Changing a minibinder against a SleB domain cell wall hydrolase

The target, from a bacterial cell wall hydrolase SleB domain-containing protein: MTLLEGLLWLTLNVYHEARSEPTVGQVAVALVTLNRANERHVPIKDIVKEPYQFSWTFQKNSYIPDDPKAFLQCMKSVYIALQTNDFTQGATHYHVDGITPYWASKYTYLNQFGSHKFYK

The starting minibinder, 80 residues long: MSEEEKLEEKYEKFISEFMFYLFKALMKLMVKEFRRQSKKGSKKRKKKFKKLIKKYVEAYGKEQDLSKEEAKKLYKEILK

Folding the sequences together gives this model.
């Protein structure tokens, strides 16, 4: 798997998970994906395509985004994530505010960026 | 211009060039993936996809102040 394929999959994940979020929220989602890939020593694609981790990947629709402006913003956010210190403090999980998933009590709450709460 | 300002200008130019190559590379990968999935694809799907790539190039070109000629060249290069 090439670096460029990893960056494409990271950008696609940020797009589908956070395209409406402010830049800081998009960067935080990218960092979570990178943190998971690093923790497991696997390519980014494997984290993104992991069964039942991201709902958009097991839907049978095309992965190709239909909002170019949003994709470009997500691409920039991914670039920022590669250049910045991990301000999520090693986050590996997140959920949208207003929902409390079963696992949230098992992890340490770290911070909220945009409309997502981040945990490790 | 100060040395610090000269260094900042060099860094910004490098970032701009990198973002251009990243955008082009990601678009080419999307084209490759579309062609892989659409070996038996309809002429209508291929036309819709090319229109989408054109929208990508137009959005990027507006952001980067590309001329119409530069955007057209980039579009053709992405679809090569």
């Amino acid at each position: 798997m090439t670096l460029l394929e990893g960056l494409l999959w990271l950008t696609l994940n940020v797009y589908h998970e956070a395209r409406s979020e402010p830049t800081v929220g998009q960067v935080a989602v990218a960092l979570v994906t990178l943190n998971r890939a690093n923790e497991r020593h696997v390519p980014i694609k494997d984290i993104v395509k992991e069964p039942y981790q991201f709902s958009w990947t097991f839907q049978k629709n095309s992965y190709i985004p239909d909002d170019p402006k949003a994709f470009l913003q997500c691409m920039k956010s991914v670039y920022i994530a590669l250049q910045t210190n991990d301000f999520t403090q090693g986050a590996t999980h997140y959920h949208v505010d207003g929902i409390t998933p079963y696992w949230a009590s098992k992890y340490t709450y770290l911070n909220q960026f945009g409309s997502h709460k981040f945990y490790k | 211009m100060s040395e610090e300002e000269k260094l900042e200008e060099k860094y910004e130019k490098f970032i701009s060039e990198f973002m251009f190559y990243l955008f082009k590379a990601l678009m080419k990968l999307m084209v490759k993936e579309f062609r892989r999935q659409s070996k038996k694809g309809s002429k209508k799907r291929k036309k819709k996809f090319k229109k989408l790539i054109k929208k990508y190039v137009e959005a990027y070109g507006k952001e980067q102040d590309l001329s119409k000629e530069e955007a057209k060249k980039l579009y053709k290069e992405i679809l090569k």

The target site is largely helical and hydrophobic. It includes L4, L7, L8, P68, F71, L72, M75 and Y79, the charged K76, and a loop at I64, P65 and D66. The binder meets it with two helices, carrying positions such as 15 to 34 on the first and 49 to 63 on the second.

Each step changes the parent, the best binder so far. Changed residues are always the binder's, and the residues they touch are the target's. All structures and outcomes are computed predictions, untested by experiment.

Q: What does M19K/F23A/A59V do? M19 lies against target M75, K76 and Y79, F23 covers L72 and M75, and A59 grazes P68, K69 and L72.

A: Predicted binding is greatly reduced. K19 finds no steady partner and A23 keeps only M75, though V59 meets P68 and K69. Lost hydrophobic cover is a likely cause.

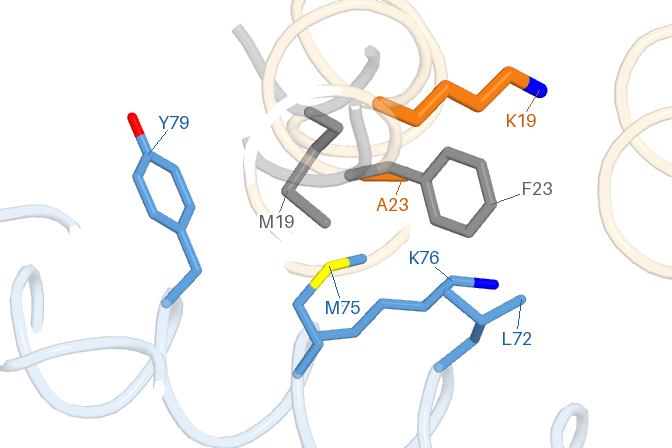
M19K/F23A by target L72, M75, K76 and Y79, with old side chains gray, new ones orange and target residues blue. Each close-up shows one of several predicted models, with close polar atoms joined by dashes; the discussion ignores those that don't recur across predictions.

Q: How about F34M/Y56T? F34 touches target I64, while Y56 rests on P68 and F71 and hydrogen bonds to the P65 backbone.

A: It is far inferior by the score. M34 still reaches I64, but T56 loses the bond and only skims the surface. Threonine is probably too short to replace the ring.

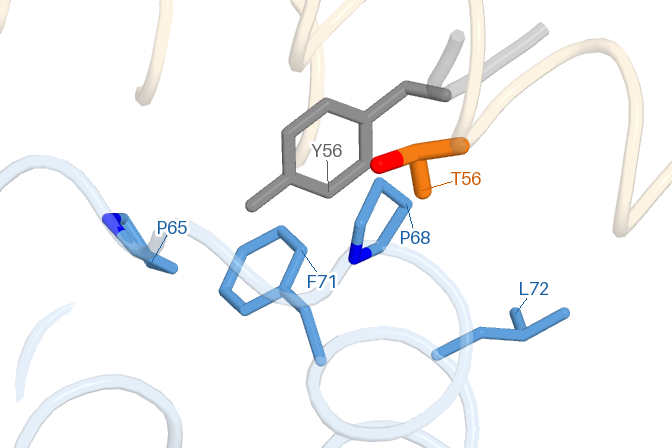
Y56T by target P65, P68, F71 and L72.

Q: What follows from L22V/E63N? L22 contacts target L7 and M75, and E63 forms a salt bridge with K76.

A: The pair is predicted to be very harmful. V22 hardly reaches M75 and the neutral N63 gives up the bridge. Either loss could matter.

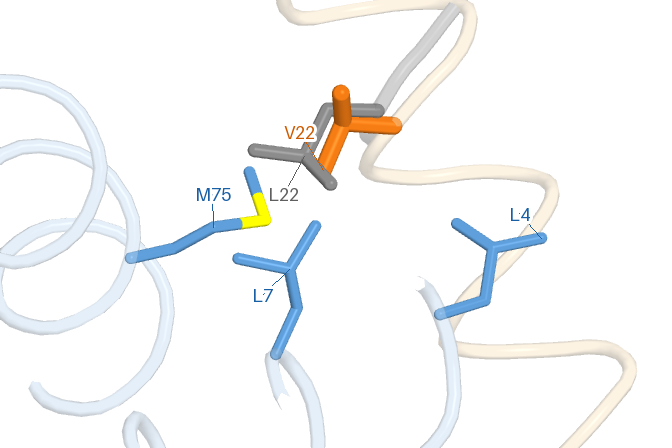
L22V by target L4, L7 and M75.

Q: And S38H/K55R? S38, in a binder loop, has no lasting contact, and K55 brushes target P68.

A: Predicted binding is improved, and this becomes the parent. H38 stays free, while R55 lies on P68 and hydrogen bonds to the D66 backbone. Arginine's reach may help, though the changes are not tested separately.

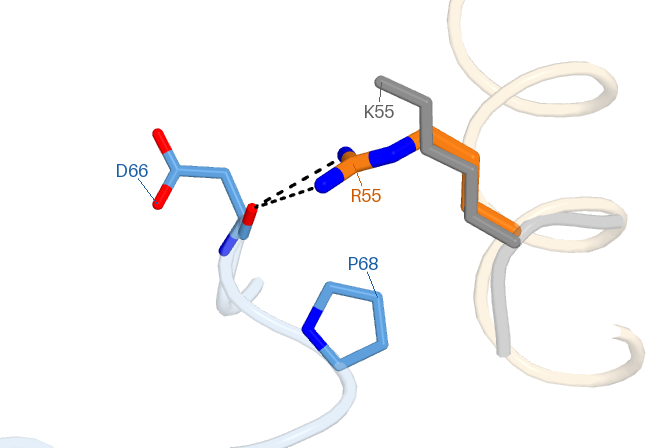
K55R by target D66 and P68.

Q: How does L22M/E33N fare? In this parent L22 touches target M75, and E33 has no regular partner.

A: It is far inferior by the score. M22 keeps M75 and N33 grazes L8, so the contacts leave the drop unexplained.

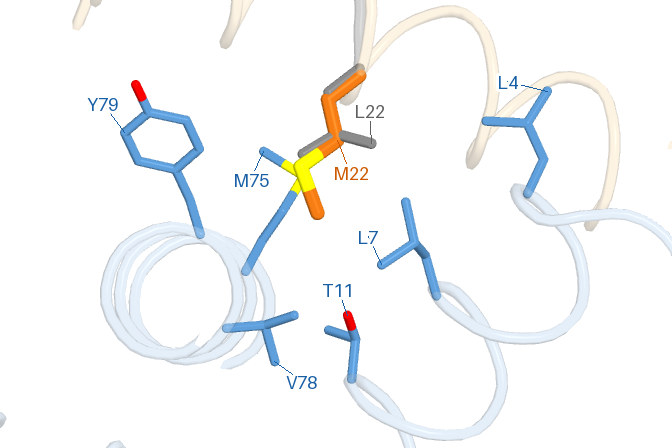
L22M by target L4, L7, M75 and Y79.

Q: What about I15L/L22M/M30N? I15 sits on target Y79, L22 on M75, and M30 among L8, I64, P65 and F71.

A: Predicted binding is sharply reduced. L15 keeps Y79, M22 moves to L4 and L7, N30 makes only faint contact, and binder M19 loses Y79. Packing seems to loosen in this parent, but no single change can be blamed.

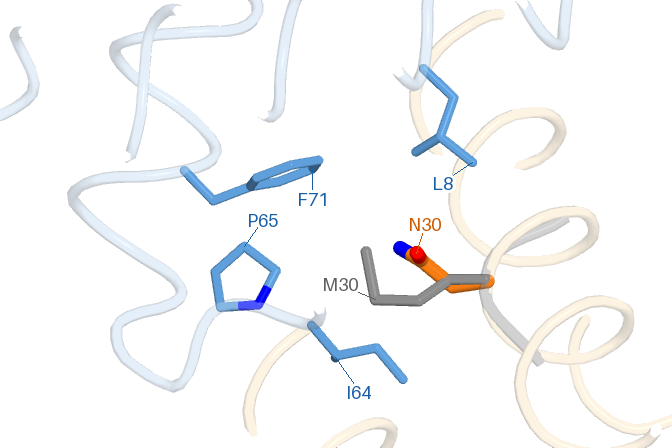
M30N by target L8, I64, P65 and F71.

Q: What does I15T/M27L/Y56E bring? I15 meets target Y79, M27 meets F71, and Y56 engages P65, P68 and F71.

A: The step is predicted to be very harmful. The binder can no longer be placed reliably, so its contacts cannot be read. Polar or charged groups plausibly suit these greasy patches poorly.

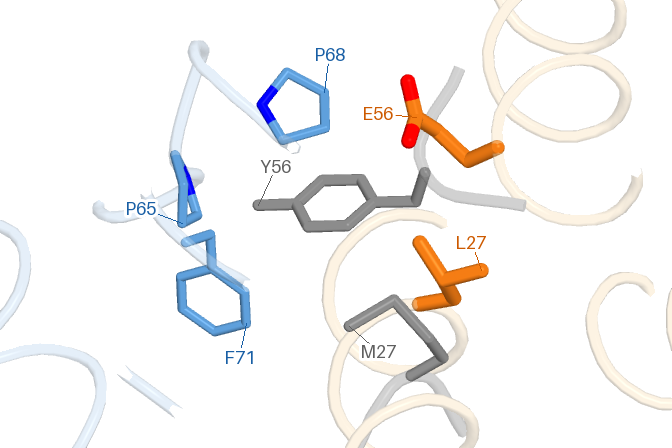
Y56E/M27L with target P65, P68 and F71.

Q: How about I15K/L52I/A59M? I15 touches target Y79, L52 touches D66, and A59 skims P68 and L72.

A: It is far inferior by the score. K15 stays on Y79, I52 turns to I64, and M59 reaches K69. Partly burying the lysine's charge may be costly, but the contacts give no clear cause.

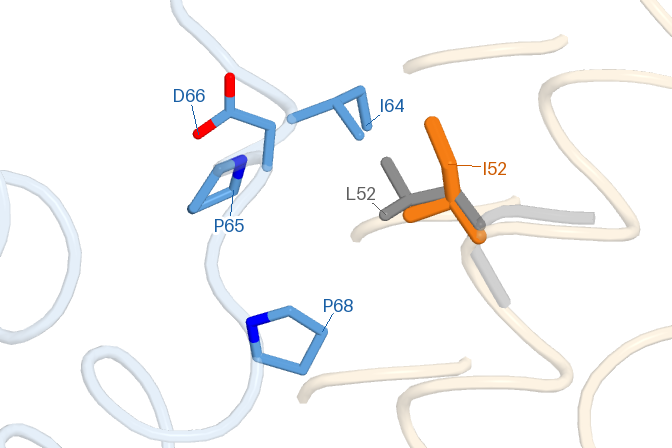
L52I by target I64, P65, D66 and P68.

Q: And A25Q/L29Y/E63M? A25 contacts target L4, L29 contacts L4 and L8, and E63 pairs with K76.

A: Predicted binding is reduced. Q25 keeps L4, Y29 keeps L8 and hydrogen bonds to E5, and M63 settles on L72. These new contacts may not repay the lost salt bridge.

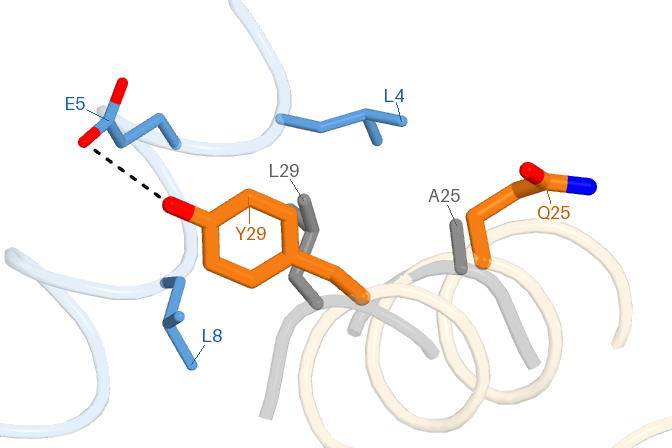
L29Y/A25Q by target L4, E5 and L8.

Q: What does F14R/L22M/L26F do? F14 has no steady partner, L22 touches target M75, and L26 touches L8 and M75.

A: It is superior by the score and becomes the parent. R14 reaches Y79, M22 meets L4, and F26 spans L4, L7, L8, F71 and M75. Binder E4 also gains target P22, and binder L7 gains target V24 and I80. The phenyl ring may fill the hydrophobic surface better, although three changes share this result.

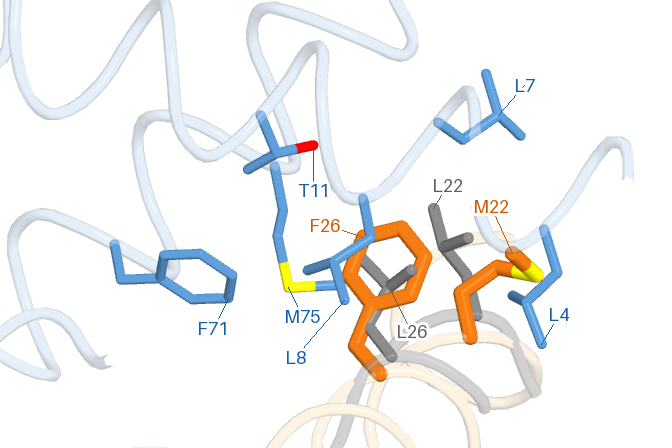
L26F/L22M by target L4, L7, L8, F71 and M75.

Q: How does F34Y/Y56L/E63I fare? F34 grazes target N61 and Y63, Y56 engages P65, P68 and F71, and E63 pairs with K76.

A: Predicted binding is greatly reduced, and no dependable arrangement of the complex emerges. Removing both a ring and a charge may unseat the second helix.

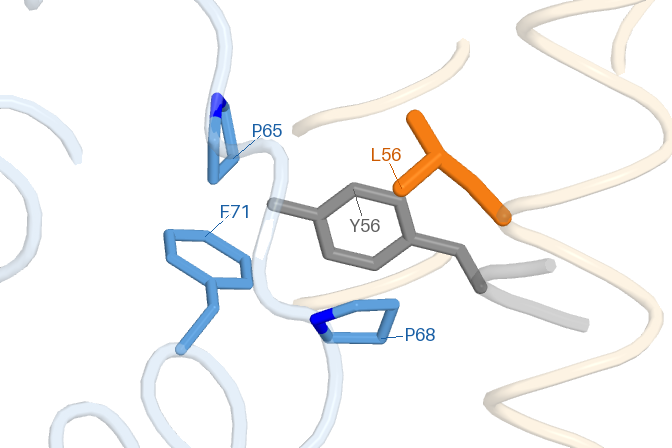
Y56L with target P65, P68 and F71.

Q: What about Y11F/I15L/Y21I? Y11 touches target I80, Q83 and T84 and hydrogen bonds to the Q83 backbone. I15 contacts K76, Y79 and I80, and Y21 has no lasting contact.

A: The step is predicted to be helpful, and all three changes carry forward. The binder shifts, putting F11 on Y79, L15 on K76 and Y79, and I21 lightly against L4. Binder E4 and L7 let go, while M22 gains target L7, L8 and M75. The benefit may come from this new seating as a whole.

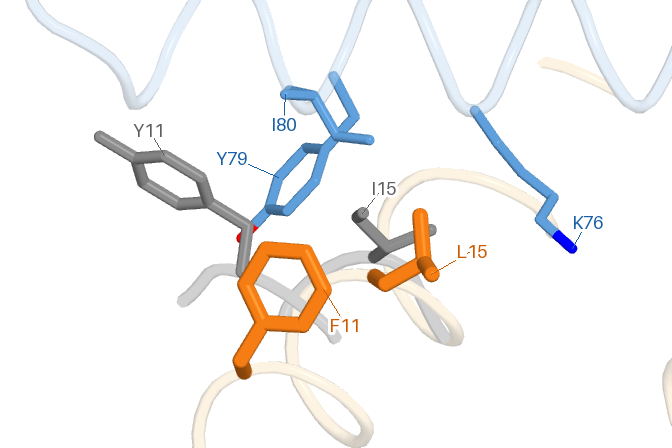
Y11F/I15L by target K76, Y79 and I80, with the old binder laid onto the new pose.

Q: And F49M/Y60F? F49 rests on target I64, and Y60 on L72.

A: Predicted binding is essentially unchanged, and the parent stays. M49 leaves I64, while F60 keeps L72. Neither the ring at 49 nor the hydroxyl at 60 appears essential.

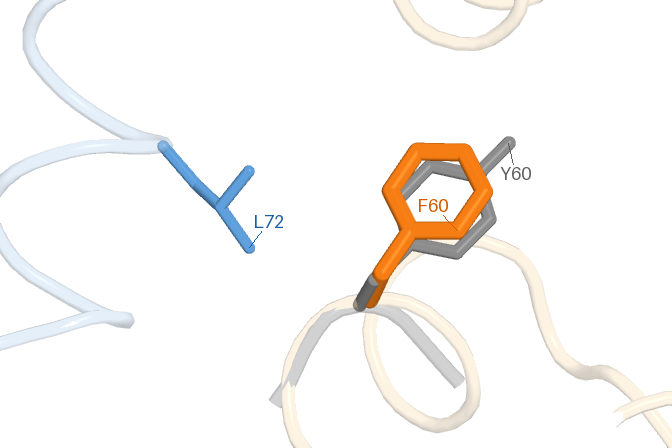
Y60F by target L72.

Q: What follows from L15I/M30N? L15 touches target K76 and Y79, and M30 now lies only against I64.

A: The pair is predicted to be harmless but is not kept. Both positions retain their partners, and contacts appear elsewhere, including binder F18 with target L7. M30 covers less in this parent, so there may be less to lose.

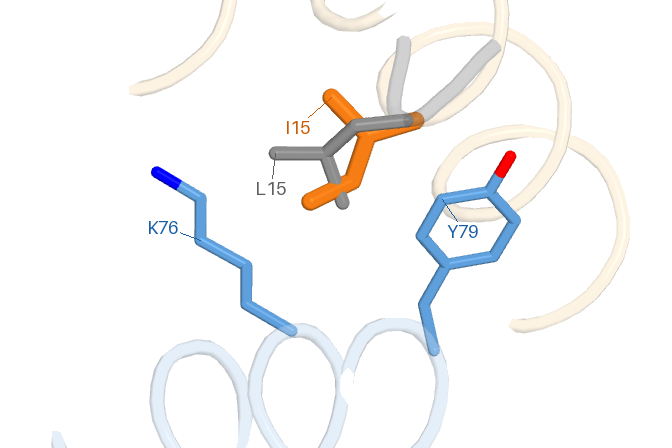
L15I by target K76 and Y79.

Q: How about A25S/Q37N? A25 touches target L4, and Q37 has no regular partner.

A: It is about level by the score, so the parent remains. S25 keeps L4 and N37 stays free. Serine is probably small enough to fit where alanine does.

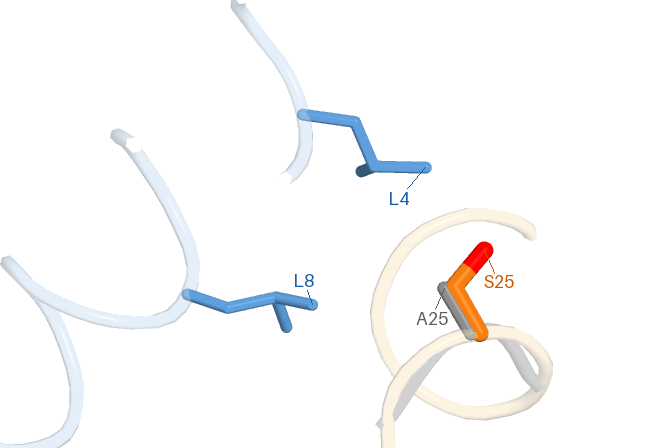
A25S by target L4 and L8.

Q: What does Q37M/Y56F/A59T bring? Q37 is unengaged, Y56 bonds to the target's P65 backbone while covering P68 and F71, and A59 grazes P68, K69 and L72.

A: Predicted binding is about unchanged, and the parent stands. M37 stays free, F56 lies on P65, P68 and F71 without the bond, and T59 meets its three neighbors more firmly. The ring at 56 seems more important than the hydroxyl, though T59 could be compensating.

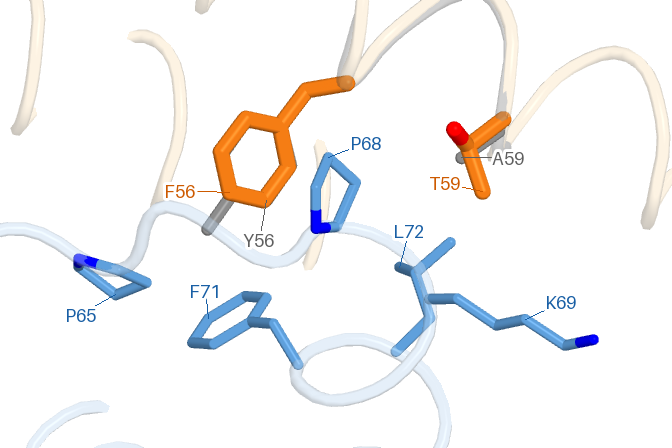
Y56F/A59T by target P65, P68, K69, F71 and L72.

Q: How does M22F/L52F/Y56H fare? M22 spans target L4, L7, L8 and M75, L52 touches I64, and Y56 engages P65, P68 and F71.

A: It is inferior by the score. F52 and H56 preserve the old contacts, but F22 keeps only L4 and L7. Binder F18 loses M75 as F23 gains it. A rigid ring at 22 may fit less well than flexible methionine.

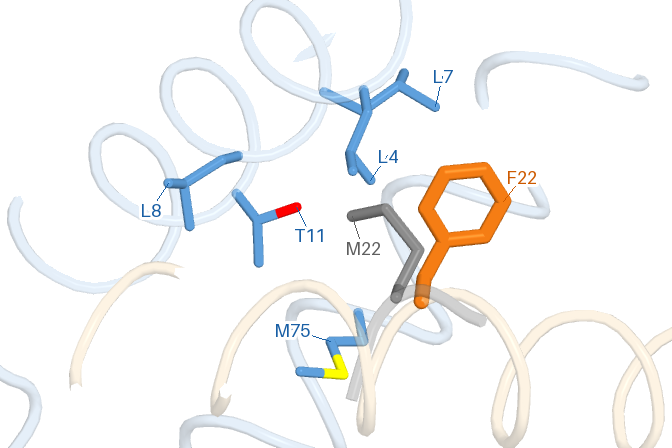
M22F by target L4, L7, L8 and M75.

Q: What about F18L/F26W? F18 covers target M75 and Y79, and F26 contacts L8, L12, P65 and F71.

A: The pair is predicted to be very harmful. L18 keeps only Y79, W26 trades L8 for M75, and binder M22 loses L4. Leucine may be too small, tryptophan too bulky, or both.

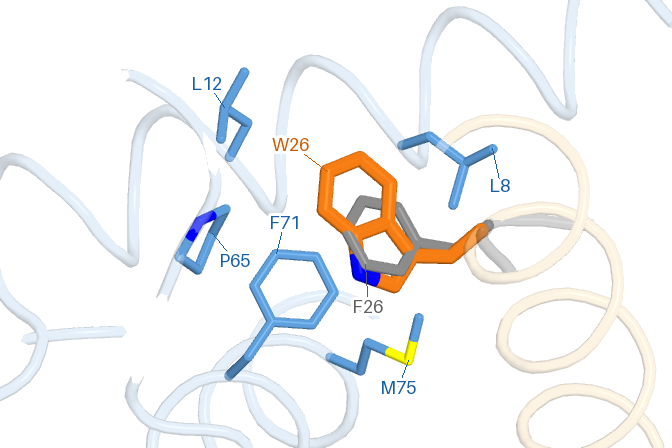
F26W by target L8, L12, P65, F71 and M75.

The best design carries Y11F/F14R/I15L/Y21I/L22M/L26F/S38H/K55R. It is far superior to the start by the score, and its interface is predicted with confidence.

Its sequence: MSEEEKLEEKFEKRLSEFMFIMFKAFMKLMVKEFRRQHKKGSKKRKKKFKKLIKRYVEAYGKEQDLSKEEAKKLYKEILK

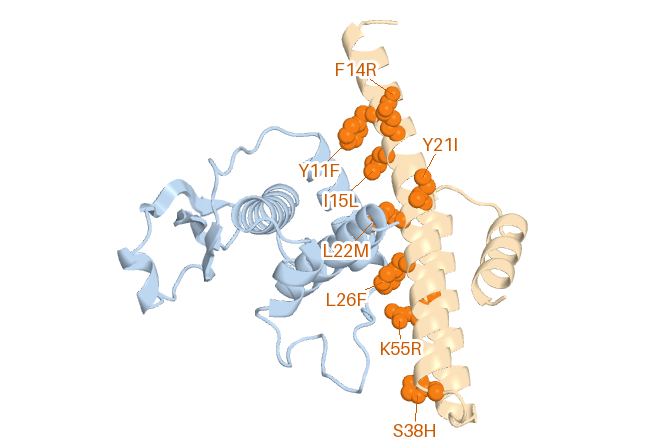
The final complex, with the target pale blue, the binder pale orange and side chains that differ from the start as orange spheres.

For this target, the predictions favor a hydrophobic face on the binder's first helix. F11, L15 and F18 gather around target Y79, and M19 and F23 cover L72. Flexible M22 spans L4, L7, L8 and M75, beside F26 on L8, L12, P65 and F71. Context seems to matter, since methionine at 22 appears in improved designs only alongside F26 and R14.

On the second helix, they favor arginine at 55 and a six-membered aromatic ring at 56 against the target's P65 to P68 stretch, a ring at 60 on L72, and glutamate at 63 opposite K76. Binder positions 25, 30, 37 and 49 look more forgiving in the best design. The changes to avoid, each seen only in combination with others, are lysine at 15 or 19, smaller side chains at 18, 22 or 23, bulkier ones at 22 or 26 than the best design has, and loss of the ring at 56 or the negative charge at 63.